# Reshaping a minibinder for a bacterial PilT domain protein

The target is a PilT protein domain protein from bacteria, and the sequence shown may be just one domain of it.

Target sequence: MNVKAFIDTNIFVYAAIQAADSLAKRESAVALLNSPTRYVVSTQVLNEFAAVLLKKKFSDKLIRTRVESIANECSIAVVDMKTIRLGWDLRQRYNLSLWDSLIAASALIAKCTILYTEDMQNGLLIDNSLHVVNPF

The site is a mostly helical surface with adjoining loops, mixing nonpolar and charged side chains. A 63-residue minibinder meets it mainly through its second helix.

Starting binder: SETEEERRRREAKVAALMRELKKAYGDPALYRKIAKIAILQLNEKETALFRRKVAEDRREYGL

Backbone model:
Amino acid sequence: MNVKAFIDTNIFVYAAIQAADSLAKRESAVALLNSPTRYVVSTQVLNEFAAVLLKKKFSDKLIRTRVESIANECSIAVVDMKTIRLGWDLRQRYNLSLWDSLIAASALIAKCTILYTEDMQNGLLIDNSLHVVNPF
Amino acid sequence: SETEEERRRREAKVAALMRELKKAYGDPALYRKIAKIAILQLNEKETALFRRKVAEDRREYGL
Repeated sequence: MNVKAFIDTNIFVYAAIQAADSLAKRESAVALLNSPTRYVVSTQVLNEFAAVLLKKKFSDKLIRTRVESIANECSIAVVDMKTIRLGWDLRQRYNLSLWDSLIAASALIAKCTILYTEDMQNGLLIDNSLHVVNPF
Repeated sequence: SETEEERRRREAKVAALMRELKKAYGDPALYRKIAKIAILQLNEKETALFRRKVAEDRREYGL
């Protein structure tokens, strides 16, 4: 039995950024990521993670090391036109932001049943198959 | 230049991560995953120290 779960960008950001006011979320993010589950992420998640760290002035070397660590431990969903078209449909049906709709679309295409994210309504059930879970 | 306090913090942080890794000694695949995920939490100097400690663990315990 395999639960297939997708990890959104902010979970990696909480694990990577040591802000004093988010220590509890960092601990929760690390605990989630340390599960034996092989999570799914998308190319969007990897790019968004890198962009956040660039804005925080992390070195290119450190960012690349962290992105490679995520990529080694996760299955990677490529954002393509199939993803984009489904995202537009989900955006309208579930009143999602553009970026959230693409995350949800990527998770659905990868056949995930769980999407871990802070940014969508906790408990939302997308297409009768994808459960949105806020792990915080 | 690095202060003594910075060095102590780095060593304590890596030691705490090594204690977490010890819990996975019975599952080498999980050990390696947790070690890789831990990199997300580390700066360059911490990563270098951590990788040395993980290499020692892996040699000693067959991980």

All structures and effects on binding described here come from computer prediction, not from laboratory measurement. Each round makes one mutation in the running best, and mutations always refer to the binder.

## Round 1: K36N

What happens when a lysine in the second helix becomes asparagine?

Prediction: The modelled interface improves. K36 only rests against target E73, whereas N36 keeps that contact and adds a hydrogen bond, perhaps because the shorter amide is better placed to meet the carboxylate. Binder I39 also gains contact with target S69. K36N is carried forward.

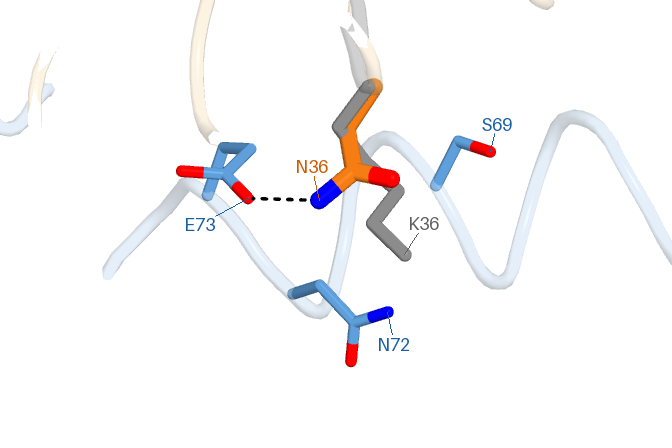
K36N beside target S69, N72 and E73, with the old side chain gray, the new one orange and target residues blue. Dashes in these pictures mark polar contacts in a single prediction; a bond that most other predictions lack is treated as absent in the text.

## Round 2: E60R

Does reversing a charge in the third helix matter?

Prediction: E60R is predicted to be harmless. Neither glutamate nor arginine makes lasting contact with the target, which probably explains the indifference. The running best is unchanged.

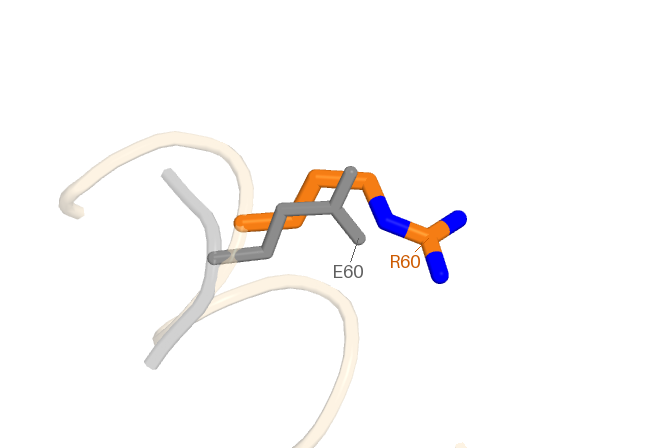
E60R, with no target residue near enough to draw.

## Round 3: L40Y

How does tyrosine fare in place of leucine late in the second helix?

Prediction: L40Y is predicted to impair binding severely. L40 lies against target R66 and I70, and its backbone hydrogen-bonds to R66. With tyrosine, the binder has no reliable placement. The rigid ring and its hydroxyl may be too much for this space, and L40 stays.

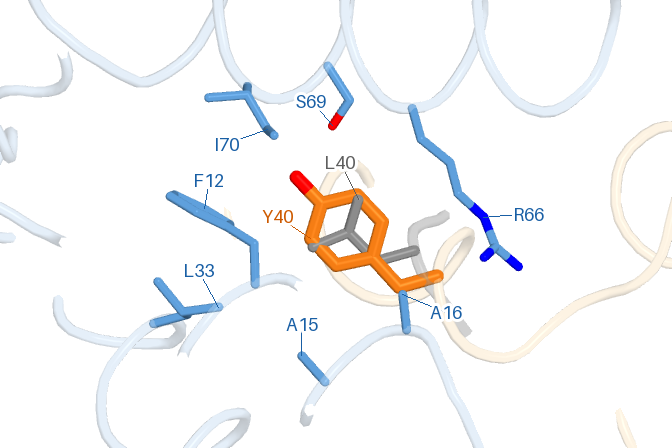
L40Y among target F12, A15, A16, L33, R66, S69 and I70.

## Round 4: E20K

What does a positive charge do in the first helix?

Prediction: The modelled interface holds level. E20 has no persistent partner, and K20 only grazes target V30 and N34. Binder K33 gains contact with target S35, while binder I39 loses target S69 and binder Q41 loses a hydrogen bond to target R26. E20K is not kept.

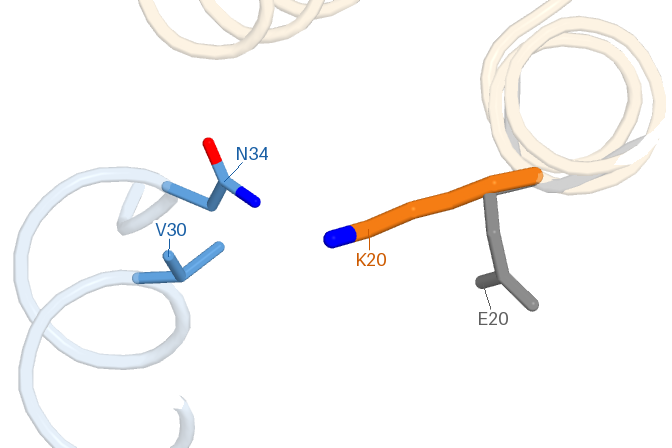
E20K near target V30 and N34.

## Round 5: Q41F

What if a glutamine in the second helix becomes aromatic?

Prediction: The modelled interface deteriorates sharply. Q41 hydrogen-bonds to target R26, while F41 instead leans on target A15 and V30. Binder L30 and I39 also lose their contacts with target P36 and S69, respectively. A stiff nonpolar ring may suit this partly polar spot poorly, so Q41 remains.

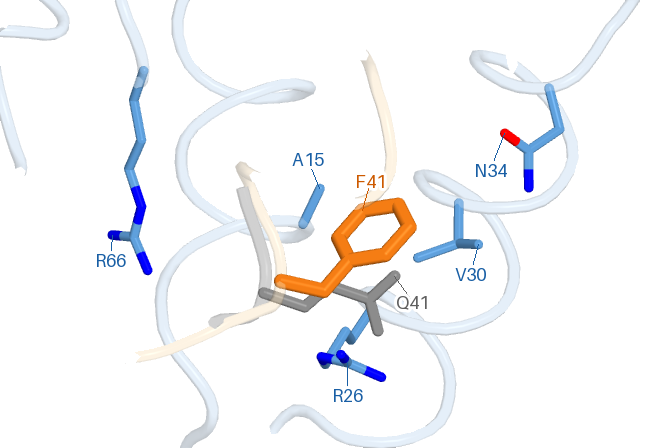
Q41F with target A15, R26, V30, N34 and R66.

## Round 6: L40I

Does moving the branch point of L40 make a difference?

Prediction: L40I is predicted to leave binding about the same. Isoleucine preserves the contacts with target R66 and I70 and the backbone hydrogen bond, and also reaches target A15. Binder N36 gains a backbone hydrogen bond to target S69. Matching leucine's size and nonpolar character seems sufficient, but with no clear gain, L40 stays.

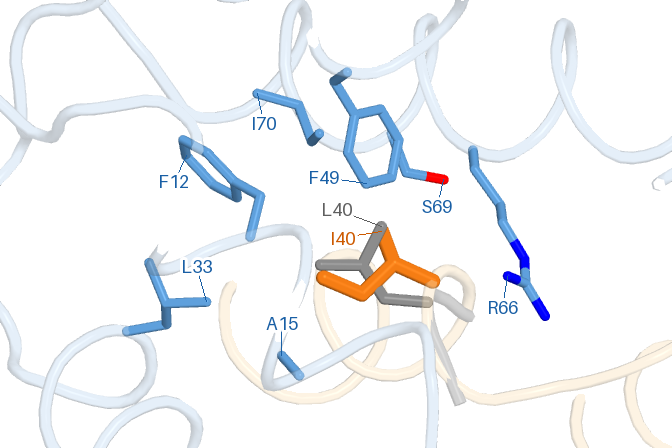
L40I surrounded by target F12, A15, L33, F49, R66, S69 and I70.

## Round 7: K33F

What follows from exchanging K33, in the second helix, for phenylalanine?

Prediction: K33F is predicted to be very harmful. The lysine hydrogen-bonds to the backbone of target L33, S35 and T37 and lies against target E73. Phenylalanine cannot donate such bonds, a likely reason the variant finds no dependable binding position. K33 is retained.

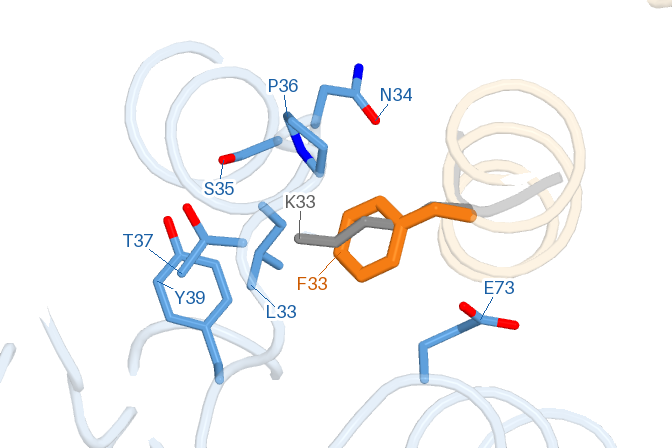
K33F next to target L33, N34, S35, P36, T37, Y39 and E73.

## Round 8: I34M

How does a flexible methionine compare with the isoleucine next door?

Prediction: The modelled interface is essentially unchanged. Both side chains rest on target N34, so this contact appears to accept either nonpolar shape. The running best keeps I34.

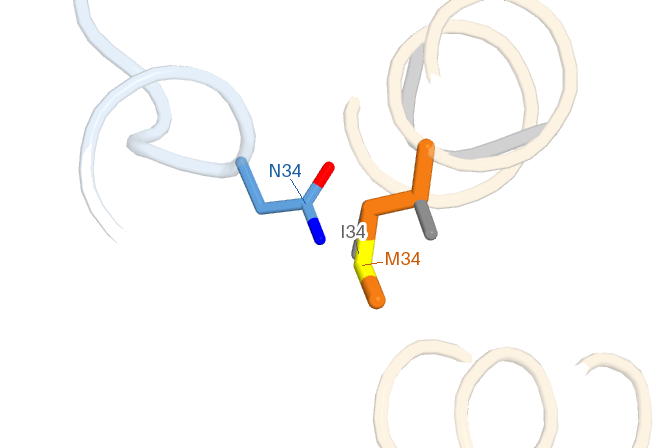
I34M against target N34.

## Round 9: T47I

What happens when a threonine in the third helix becomes isoleucine?

Prediction: T47I is predicted to be helpful. T47 has no stable contact with the target, while I47 brushes target L62 and T65, and binder I39 gains contact with target R66. Extra nonpolar surface near the leucine may help, although such light contacts explain the gain only in part. T47I joins K36N in the running best.

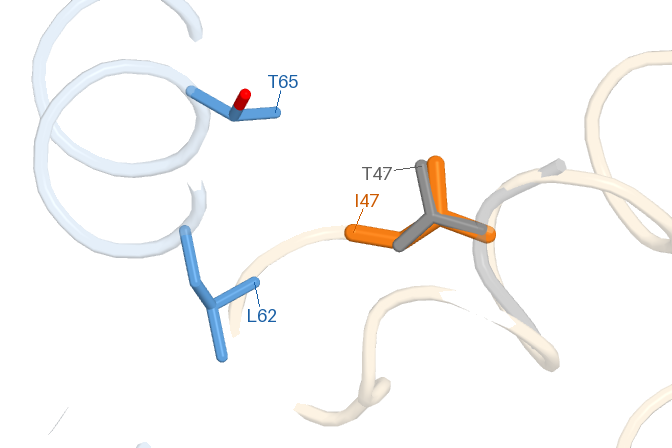
T47I near target L62 and T65.

## Round 10: L40K

What is the effect of a positive charge at position 40?

Prediction: The modelled interface deteriorates drastically. Where leucine fits against target R66 and I70, lysine leaves the binder's position uncertain. Its charge would probably be buried in largely nonpolar surroundings, close to the positive arginine. The mutation is dropped.

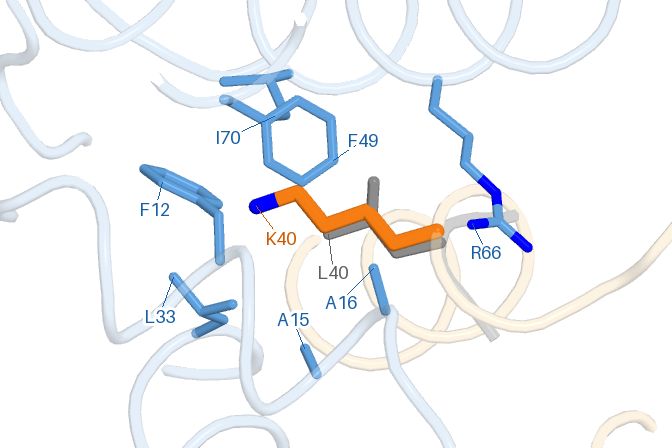
L40K laid onto the earlier design's pose, with target F12, A15, A16, L33, F49, R66 and I70.

## Round 11: L40D

And a negative charge at the same position?

Prediction: L40D is also predicted to impair binding severely, and no trustworthy arrangement emerges. Aspartate could in principle pair with target R66, but it is short and cannot replace leucine's nonpolar contact with target I70. This spot seems to reject either charge, and L40 stays.

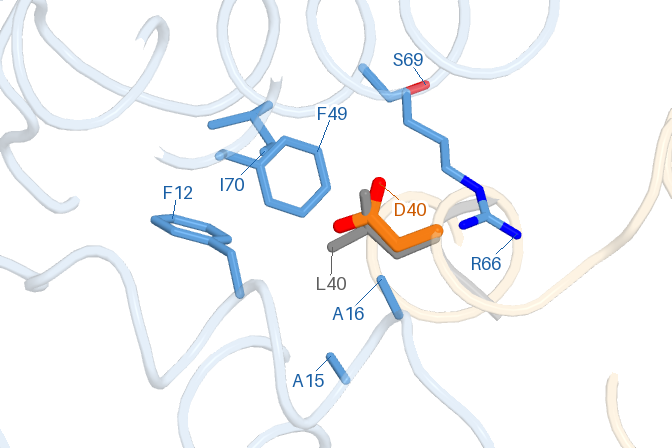
L40D laid onto the earlier design's pose, with target F12, A15, A16, F49, R66, S69 and I70.

## Round 12: I37S

What does a small polar residue do in place of I37 in the second helix?

Prediction: I37S is predicted to be harmful. Isoleucine sits against target L33 and E73, and serine trades both contacts for a hydrogen bond to target N34. Binder I39 picks up target T65, but these gains apparently do not make up for the lost nonpolar bulk. I37 is kept.

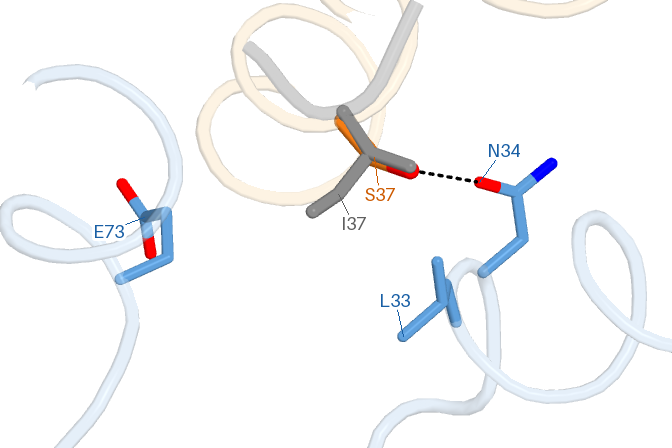
I37S with target L33, N34 and E73.

## Round 13: L42D

How does aspartate fare in the loop after the second helix?

Prediction: The modelled interface deteriorates badly, leaving no credible docked position. L42 hydrogen-bonds to target R66 through its backbone, which aspartate could also do, so the contacts do not explain the result. Leucine may help hold the loop in shape, and it stays.

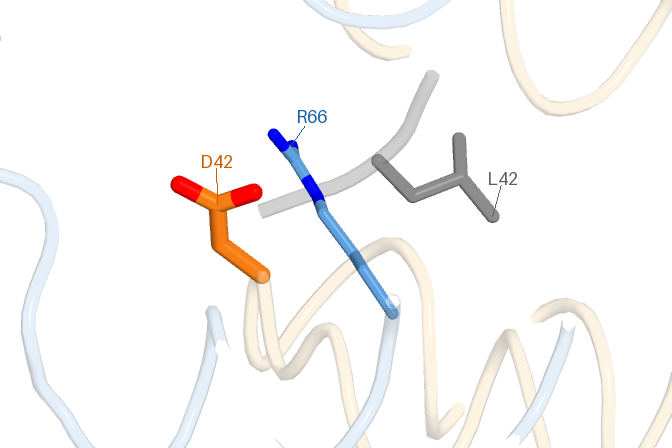
L42D laid onto the earlier design's pose, beside target R66.

## Round 14: K33Y

What about an aromatic ring with a hydroxyl at position 33?

Prediction: K33Y is predicted to impair binding greatly. As with phenylalanine, the binder cannot be placed reliably. A single hydroxyl on a rigid ring probably cannot reproduce the hydrogen bonds that lysine's ammonium group makes to the backbone of target L33, S35 and T37. K33 remains.

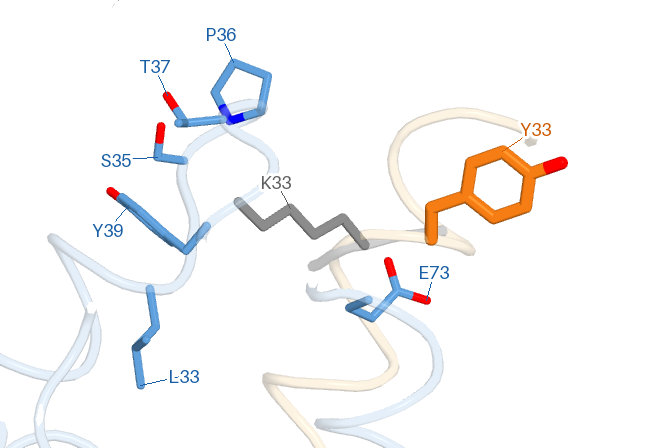
K33Y next to target L33, S35, P36, T37, Y39 and E73.

## Round 15: Q41R

How does arginine compare with glutamine at position 41?

Prediction: Q41R is predicted to be harmless. In the current running best, Q41 touches target V30 and makes a backbone hydrogen bond to target Q18. R41 keeps V30, gives up that bond and lies against target R26 despite their like charges. Binder K33 gains target S35, and binder I37 loses target E73. A flexible polar side chain seems acceptable here, unlike phenylalanine, but Q41R is not adopted.

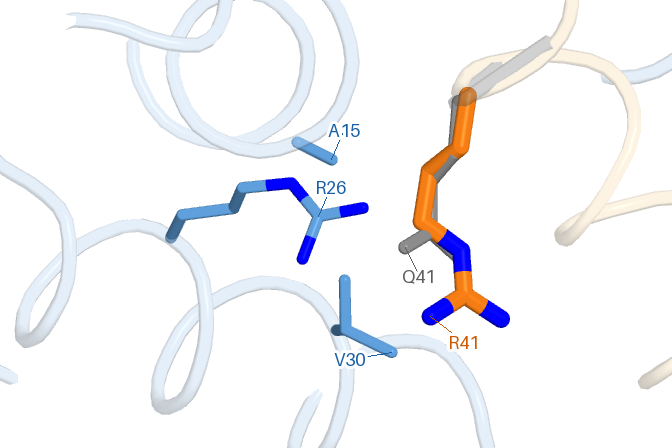
Q41R with target A15, R26 and V30.

## Round 16: I37F

What happens with a larger nonpolar residue at position 37?

Prediction: The modelled interface neither improves nor deteriorates appreciably. F37 keeps isoleucine's contacts with target L33 and E73 and extends to target C74. Binder K33 loses its hydrogen bond to target L33 but touches target Y39, and binder I39 reaches target T65. Together with the serine result, this suggests that nonpolar bulk matters more than exact shape. I37 stays.

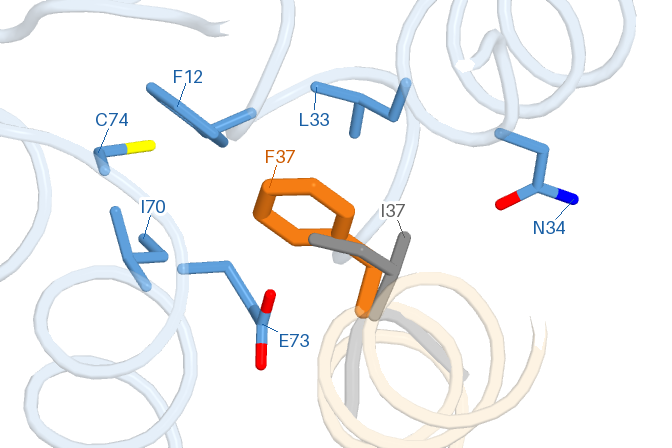
I37F among target F12, L33, N34, I70, E73 and C74.

## Round 17: L40M

How does a longer, unbranched side chain fare at position 40?

Prediction: The modelled interface deteriorates. M40 retains leucine's contacts with target R66 and I70 and the backbone hydrogen bond, and adds target F12, A16 and F49. Binder I39 also gains target T65. The contacts alone do not account for the decline, though methionine may fit less neatly than a compact branched residue. L40M is set aside.

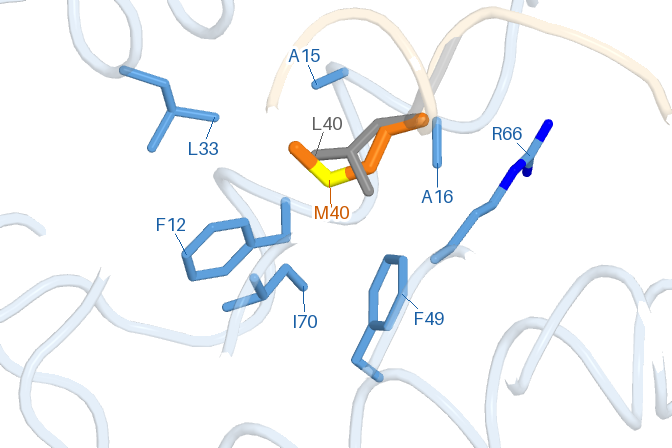
L40M surrounded by target F12, A15, A16, L33, F49, R66 and I70.

## Round 18: N36L

What if the asparagine introduced earlier becomes leucine?

Prediction: N36L is predicted to make little difference to binding. Leucine gives up the hydrogen bond to target E73 but nestles against target S69, I70 and E73. Binder A29, L30 and R32 gain contacts, while binder K33, I34 and I37 lose some. Nonpolar contact appears able to stand in for the hydrogen bond, and N36 is kept.

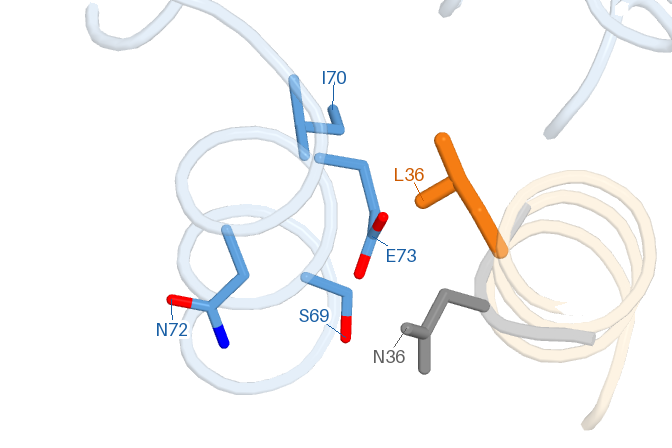
N36L beside target S69, I70, N72 and E73.

## Round 19: L40F

What does phenylalanine do at position 40?

Prediction: L40F is predicted to be very harmful. F40 keeps leucine's contacts and backbone hydrogen bond and adds target A15, A16 and F49, but the binder shifts. Binder K33 loses its hydrogen bond to target L33, and binder I37 and I39 lose target E73 and R66, respectively. Binder R32 forms a salt bridge with target E73 while nearing the like charge of target R38. The ring seems to fit only by displacing the helix, so L40 stays.

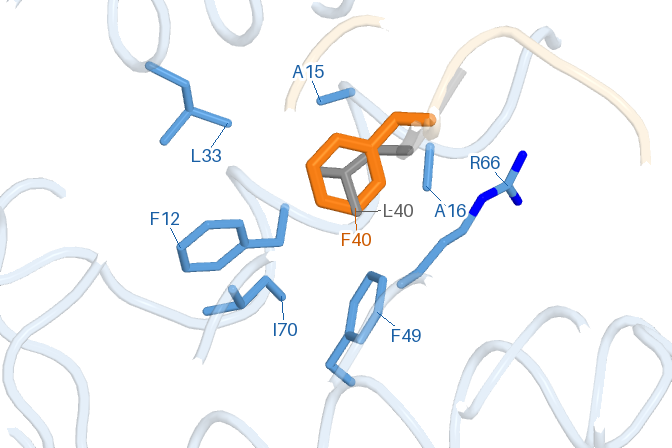
L40F among target F12, A15, A16, L33, F49, R66 and I70.

## What does this target want from a binder?

The best design overall carries K36N+T47I and is predicted to bind far better than the starting design, with a confidently modelled interface.

Final binder: SETEEERRRREAKVAALMRELKKAYGDPALYRKIANIAILQLNEKEIALFRRKVAEDRREYGL

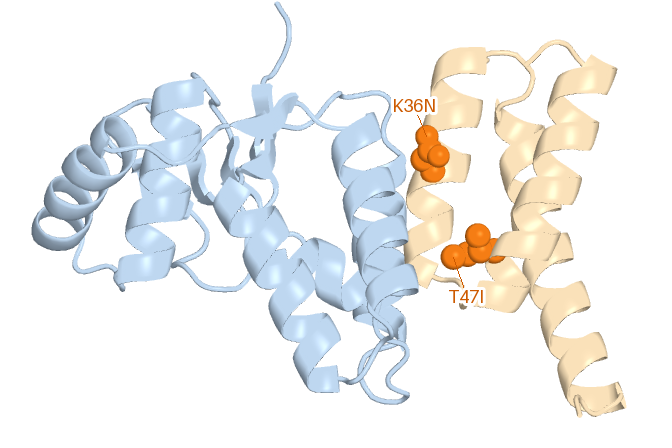
The whole final complex, with the target pale blue, the binder pale orange and the side chains that differ from the start as orange spheres.

The predictions favor an interface built around binder positions 33 and 40. At 33, they favor lysine, which hydrogen-bonds to the target backbone at L33, S35 and T37, over either aromatic residue tried. At 40, they favor leucine or isoleucine against target R66 and I70. Charges and rings there are very costly in the models, and even methionine does worse, although it touches more of the target.

Around these, the predictions favor nonpolar bulk at binder position 37, asparagine or leucine at 36 facing target E73, and glutamine or arginine at 41. They also favor leucine at 42, whose backbone binds target R66, and isoleucine at 47, near target L62. Serine at 37, phenylalanine at 41 and aspartate at 42 are the other choices they argue against, while binder positions 20, 34 and 60 tolerate the one substitution tried at each.